Student: What is the target?

Tutor: A SAM domain-containing protein from Rhizophagus irregularis, possibly just one domain of it.

Student: And the site? Here are the sequences.

Target: MDLCLKEIIHNFTTNELLFYLDNLNLQLDQEDIEILKRSKISGPNFLHLNKEDLLRINLELGPAITLSVFISKINAGTVQQEDLIPCIMRMKRPYSEYF

Starting binder: SEELQKLIYDIMDEALEKIAEFIDKNYLSKSLKEIEKEARKILSEVFEKHSSGLSEEFKKKAKEVASKAFRPILKIFLLIVQMKKFKAYLKNQ

Co-folded model of the target and the binder:
Amino acid sequence: MDLCLKEIIHNFTTNELLFYLDNLNLQLDQEDIEILKRSKISGPNFLHLNKEDLLRINLELGPAITLSVFISKINAGTVQQEDLIPCIMRMKRPYSEYF
Amino acid sequence: SEELQKLIYDIMDEALEKIAEFIDKNYLSKSLKEIEKEARKILSEVFEKHSSGLSEEFKKKAKEVASKAFRPILKIFLLIVQMKKFKAYLKNQ
Repeated sequence: MDLCLKEIIHNFTTNELLFYLDNLNLQLDQEDIEILKRSKISGPNFLHLNKEDLLRINLELGPAITLSVFISKINAGTVQQEDLIPCIMRMKRPYSEYF
Repeated sequence: SEELQKLIYDIMDEALEKIAEFIDKNYLSKSLKEIEKEARKILSEVFEKHSSGLSEEFKKKAKEVASKAFRPILKIFLLIVQMKKFKAYLKNQ
């Protein structure tokens, strides 16, 4: 089995993607997650977003930069194990917000 | 419901900790498929531990939610295992 981060993310539904992003230490608050959910951002389109797209859906500049950098790292193949690990180990928000 | 949310939180917290421990001890000796199978087994065992004595209807709903929440996290865990195996391979060259 040969796993690829881009394929894994591409197969996430909106709720799976947002659950994953919320568990990364990206400093996203509730409003950021709601903006992404309302915009129906899912795995297939997440990796195509840039900073301008994220600002257009009304994310604040901070979250928009943070997500665009993360997306850029995924697309460039430069994501490190440390970028992925800290969030997996702890849930921050109730599951009812996602599932 | 508050009861469901607490149950799912307790299950996921314990299961993910046990899975991380299993990965730390076994990532060199076990395949990705073997680790995936054990991770699902750990989730099932932790689920049964926390859900004993609950109604079948509540258990069914709780199992559905836990499975949906676990799916994206398991994919990331398996990727991390693959990264750890590759790092170990390079170290042994």

Tutor: The site is largely hydrophobic, combining the target's N-terminal stretch with its tail, from Gln81 to Phe99. All structures and binding effects here are predictions; no binder has been made or tested.

Student: What happens with proline in place of Lys68, leucine in place of Met83 and arginine in place of Lys84, in binder helix 3?

Tutor: Predicted affinity decreases. Pro68 still meets target Phe99 and Arg84 reaches target Gln81, but Leu83 loses methionine's packing on target Gln81 and Leu84. Proline may also strain the helix; the effects cannot be separated.

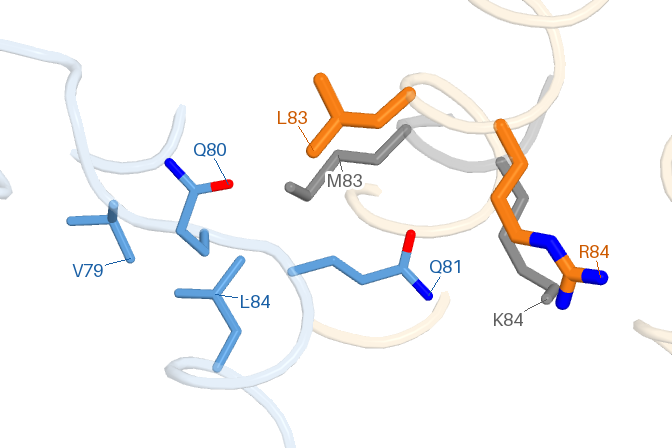
Leucine in place of Met83 and arginine in place of Lys84 near target Gln81 and Leu84, with old side chains gray, new ones orange and target residues blue. In every panel, a dashed line is a polar contact in that particular model; the text follows the consensus of the predictions, so the two can differ.

Student: Glutamate in place of Lys33, arginine in place of Ala69 and valine in place of Gln82?

Tutor: This variant is far inferior by the score, with no reliable placement. Ala69 normally sits against target Phe19, Tyr95 and Phe99, and Gln82 hydrogen-bonds to target Leu3's backbone. Crowding or losing that bond could each matter.

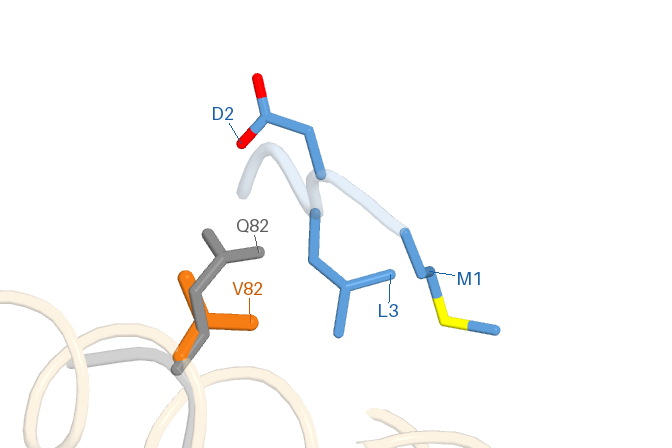
Valine in place of Gln82, overlaid on the baseline pose near target Met1, Asp2 and Leu3.

Student: Phenylalanine in place of Ile80, in helix 3?

Tutor: It is inferior by the score. The ring meets target Gln81 and Ile85 just as isoleucine does, so its extra bulk may simply fit less well.

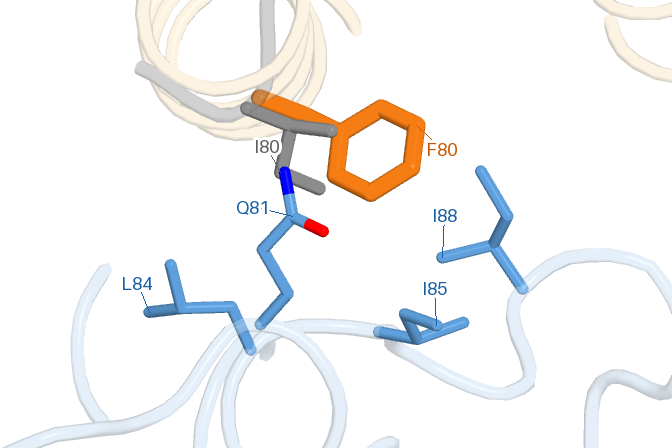
Phenylalanine in place of Ile80, near target Gln81 and Ile85.

Student: Glutamate in place of Asp13, in helix 1?

Tutor: Predicted affinity increases, making this the baseline. The longer side chain only grazes target Met89. Elsewhere, binder Gln5 gains a hydrogen bond to target Tyr95's backbone, and binder Phe77 meets target Pro86. Glutamate suits helices better than aspartate, so the benefit may be indirect.

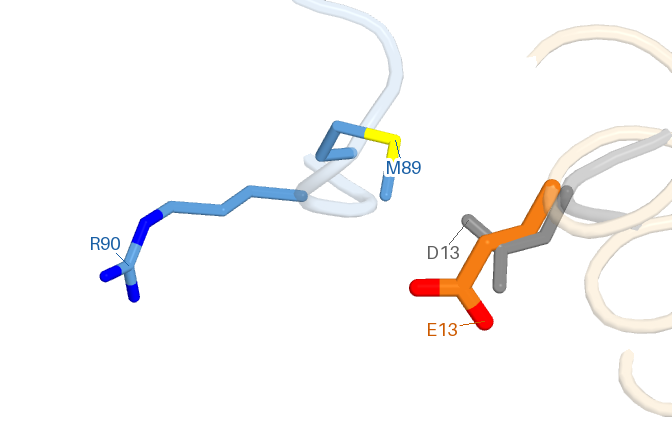
Glutamate in place of Asp13, near target Met89 and Arg90.

Student: Tyrosine in place of Ile80?

Tutor: Predicted affinity decreases. Tyrosine keeps target Gln81 and Ile85 but loses Leu84. Both aromatic variants suggest that this spot prefers a more compact side chain.

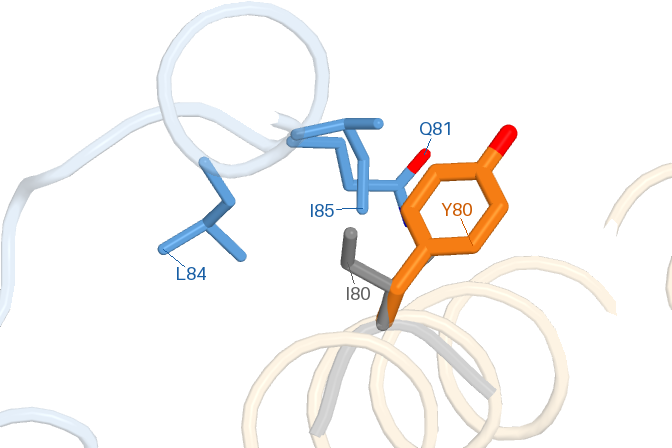
Tyrosine in place of Ile80, near target Gln81, Leu84 and Ile85.

Student: Isoleucine in place of Arg71, in helix 3?

Tutor: Predicted affinity decreases sharply. Arginine forms a salt bridge with target Glu16, which the shorter, uncharged isoleucine hardly reaches. Losing that charge pair is the likely cost.

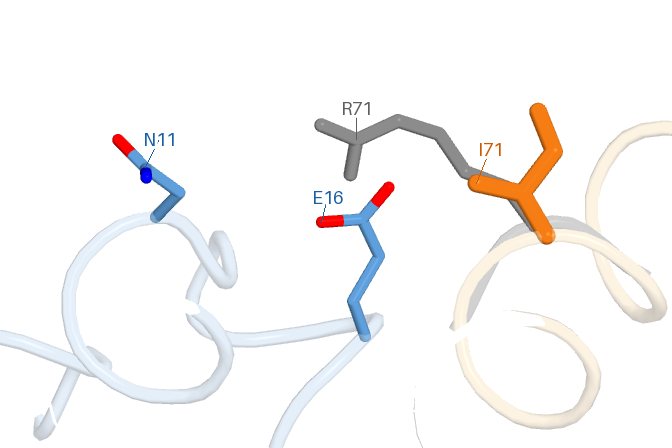
Isoleucine in place of Arg71, near target Asn11 and Glu16.

Student: Phenylalanine in place of Ile76, with leucine in place of Ile80?

Tutor: By the score, that is far inferior, and the complex becomes uncertain. Ile76 normally nestles against target Phe12, Tyr20 and Leu84, and Ile80 shares that leucine. Shape probably matters here as well as hydrophobicity, though either change could be responsible.

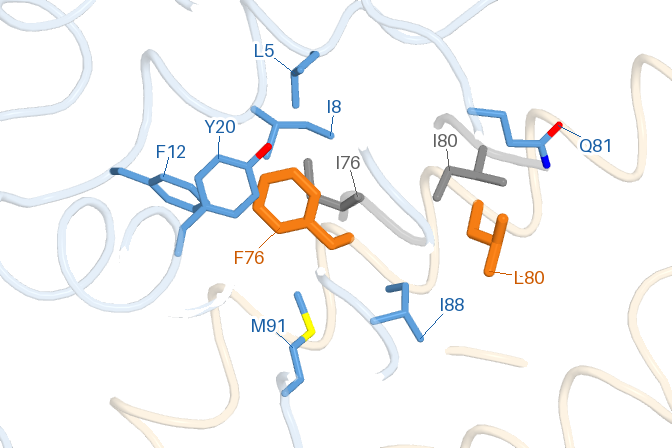
Phenylalanine in place of Ile76 and leucine in place of Ile80, with target Phe12, Tyr20 and Gln81.

Student: Alanine in place of Pro72, within helix 3?

Tutor: The variant is inferior by the score. Alanine keeps target Glu16 but trades Phe12 for Phe19. Although proline usually disturbs helices, its ring, or the bend it encourages, may suit this surface.

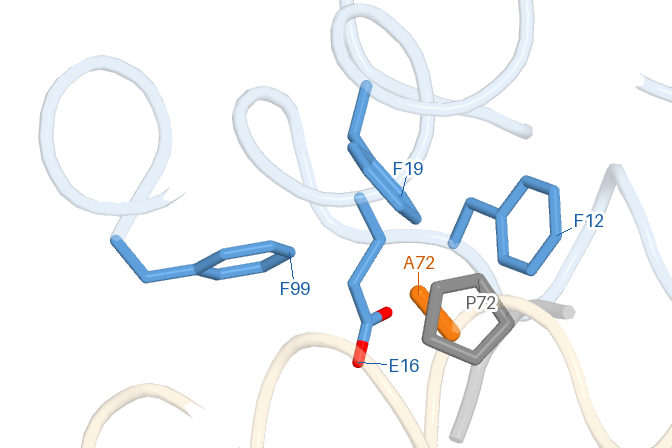
Alanine in place of Pro72, near target Phe12, Glu16 and Phe19.

Student: Arginine in place of Ala69, by itself?

Tutor: Predicted affinity decreases greatly, and no dependable pose emerges. Target Phe19, Tyr95 and Phe99 probably leave too little room for a long, charged side chain. This change alone could account for the earlier triple variant's result.

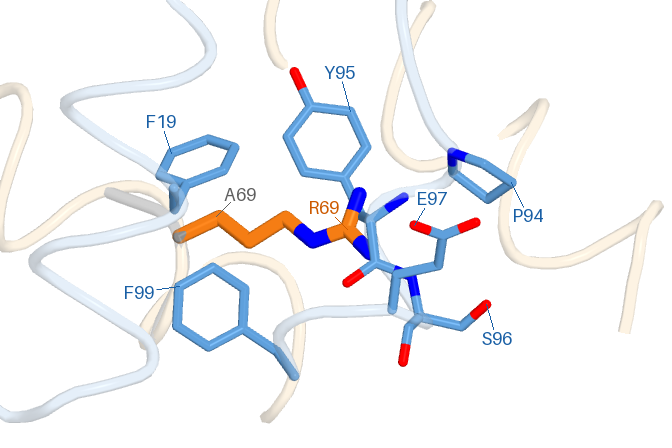
Arginine in place of Ala69, overlaid on the baseline pose near target Phe19, Tyr95 and Phe99.

Student: Valine in place of Tyr9, with lysine in place of Ile76?

Tutor: The pair is far inferior by the score and cannot be docked with confidence. Tyr9's hydrogen bond to target Met89's backbone is no longer possible, and lysine would bring charge against target Phe12, Tyr20 and Leu84. Burying that charge is a plausible penalty, but it is not isolated.

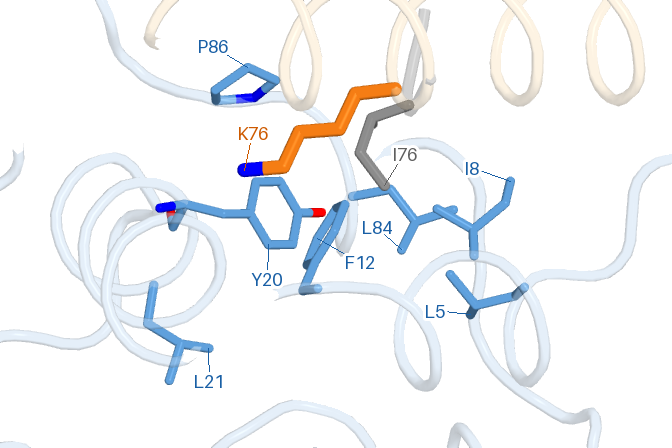
Lysine in place of Ile76, overlaid on the baseline pose near target Phe12, Tyr20 and Leu84.

Student: Glutamate in place of Gln82, late in helix 3?

Tutor: Predicted affinity decreases steeply, leaving the pose unresolved. Glutamine hydrogen-bonds to the backbone of target Asp2 and Leu3. Glutamate, like the earlier valine, lacks a side-chain donor, and its charge may also repel Asp2.

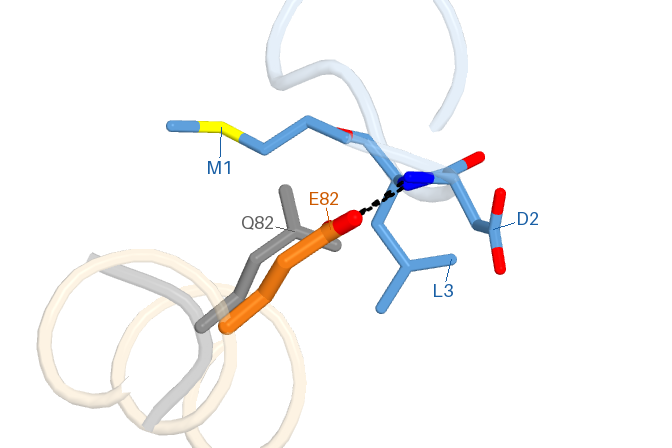
Glutamate in place of Gln82, with target Met1, Asp2 and Leu3.

Student: Glutamate in place of Lys33 alone, in helix 2?

Tutor: This is superior by the score and becomes the baseline. Lysine has no lasting target contact, while glutamate just brushes target Met1. An acid may suit the positive amino terminus, although so faint a contact explains little.

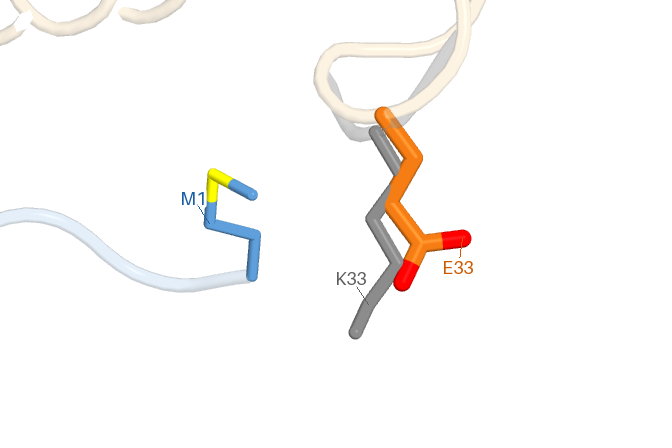
Glutamate in place of Lys33, near target Met1.

Student: Valine in place of Leu16, in helix 1?

Tutor: There is a large decrease in predicted affinity. Both side chains touch target Ile88, but binder Phe77 loses target Pro86. Shorter and less helix-friendly, valine may loosen the packing; the contacts alone do not explain the drop's size.

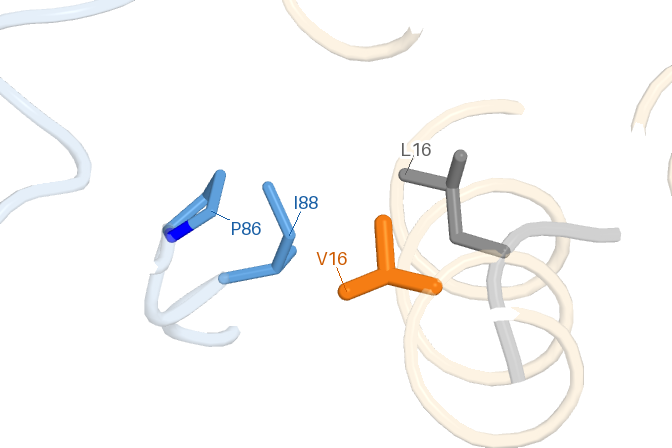
Valine in place of Leu16, near target Pro86 and Ile88.

Student: Threonine in place of Ile8, with methionine in place of Phe77?

Tutor: Predicted affinity increases, and both changes join the baseline. Yet Ile8's packing on target Tyr95 and Phe77's on target Pro86 both disappear without replacement. The contacts do not account for this gain.

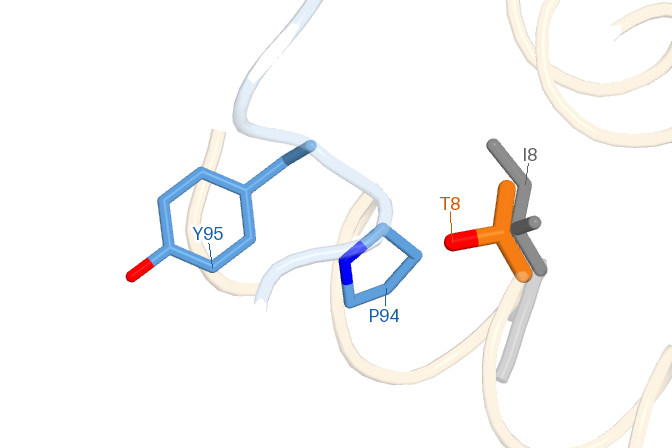
Threonine in place of Ile8, near target Pro94 and Tyr95.

Student: Aspartate in place of Gln5, glutamine in place of Tyr9 and glutamine in place of Met83?

Tutor: Together they are superior by the score, so all three carry forward. Asp5 rests against target Pro94 and hydrogen-bonds to target Ser96, while Gln83 hydrogen-bonds to target Gln81. Gln9 gives up tyrosine's packing on target Arg90 and Met91. The new polar bonds may outweigh that loss, but no single change can be credited.

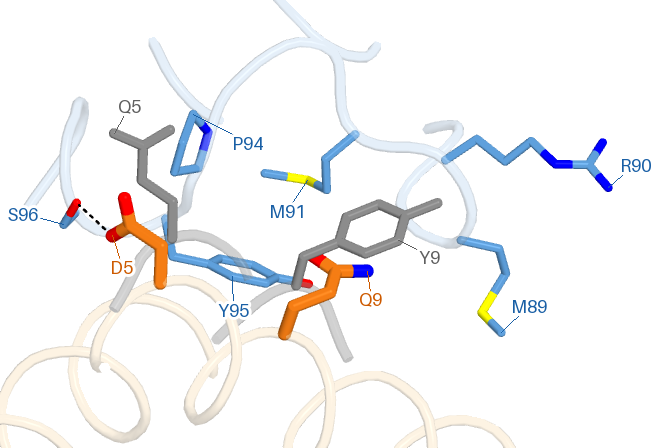
Glutamine in place of Tyr9 and aspartate in place of Gln5, near target Met91, Pro94 and Ser96.

Student: Tryptophan in place of Leu32, in helix 2?

Tutor: Predicted affinity decreases. Leucine's contact with target Met1 goes, as do the hydrogen bonds from binder Glu33 to that residue's backbone and from binder Gln83 to target Gln81. The bulky ring perhaps unsettles this end of the interface.

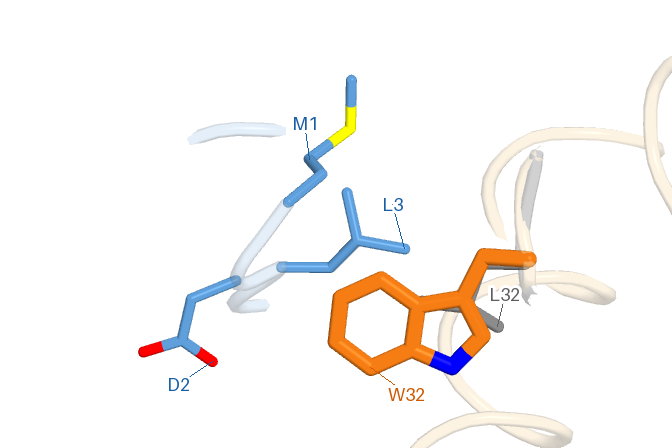
Tryptophan in place of Leu32, near target Met1, Asp2 and Leu3.

Student: Aspartate in place of Gln9?

Tutor: Predicted affinity is essentially unchanged, so the baseline stays. Glutamine only skims target Met89, Met91 and Tyr95, and aspartate skims just Tyr95, suggesting that neither contributes much.

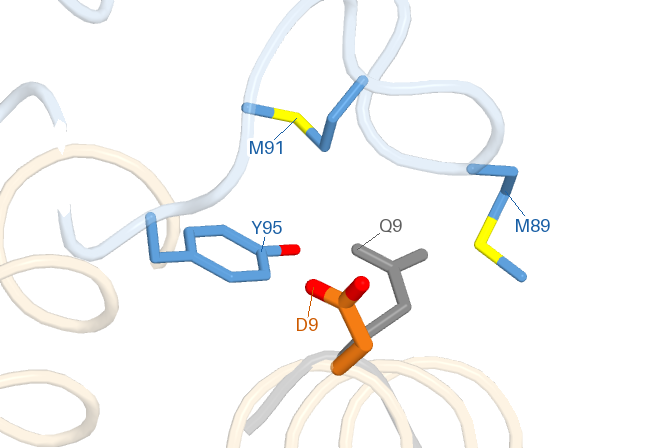
Aspartate in place of Gln9, near target Met89, Met91 and Tyr95.

Student: Which design is best overall?

Tutor: The baseline carrying Asp5, Thr8, Gln9, Glu13, Glu33, Met77 and Gln83. It is far superior to the start by the score, with a confidently predicted interface.

Final binder: SEELDKLTQDIMEEALEKIAEFIDKNYLSKSLEEIEKEARKILSEVFEKHSSGLSEEFKKKAKEVASKAFRPILKIMLLIVQQKKFKAYLKNQ

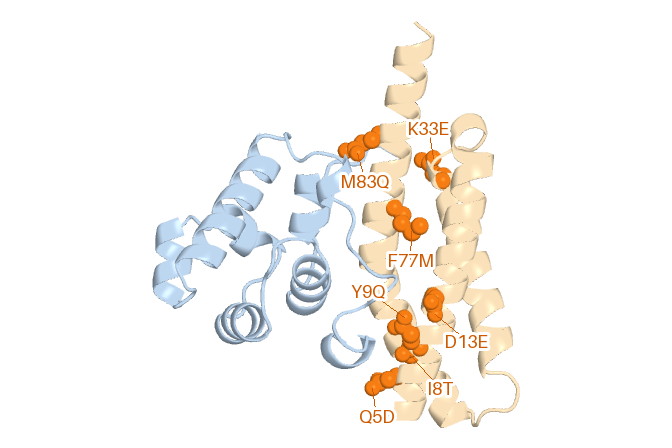
The final complex, with the target pale blue, the binder pale orange and side chains that differ from the start as orange spheres.

Student: What does this target want from a binder?

Tutor: The predictions favor closely fitted hydrophobic side chains along helix 3: small Ala69 against the target's aromatics, Pro72 by target Phe12, Ile76 on target Tyr20, and Ile80 on target Ile85. Binder Leu79 also packs extensively, though it is never varied. On the other helices, they favor Leu16 against target Ile88 and Leu32 against target Met1.

For polar anchors, they favor Arg71 paired with target Glu16, and Gln82 bonding to the target's N-terminal backbone. Glutamates at binder positions 13 and 33 each help, while Asp5 and Gln83 are supported only within a combined variant.

They disfavor arginine at binder position 69, rings at 80, tryptophan at 32, valine at 16, and removing the charge at 71 or the amide at 82. Bulk or charge at 76 also looks risky, though each appears only alongside another change.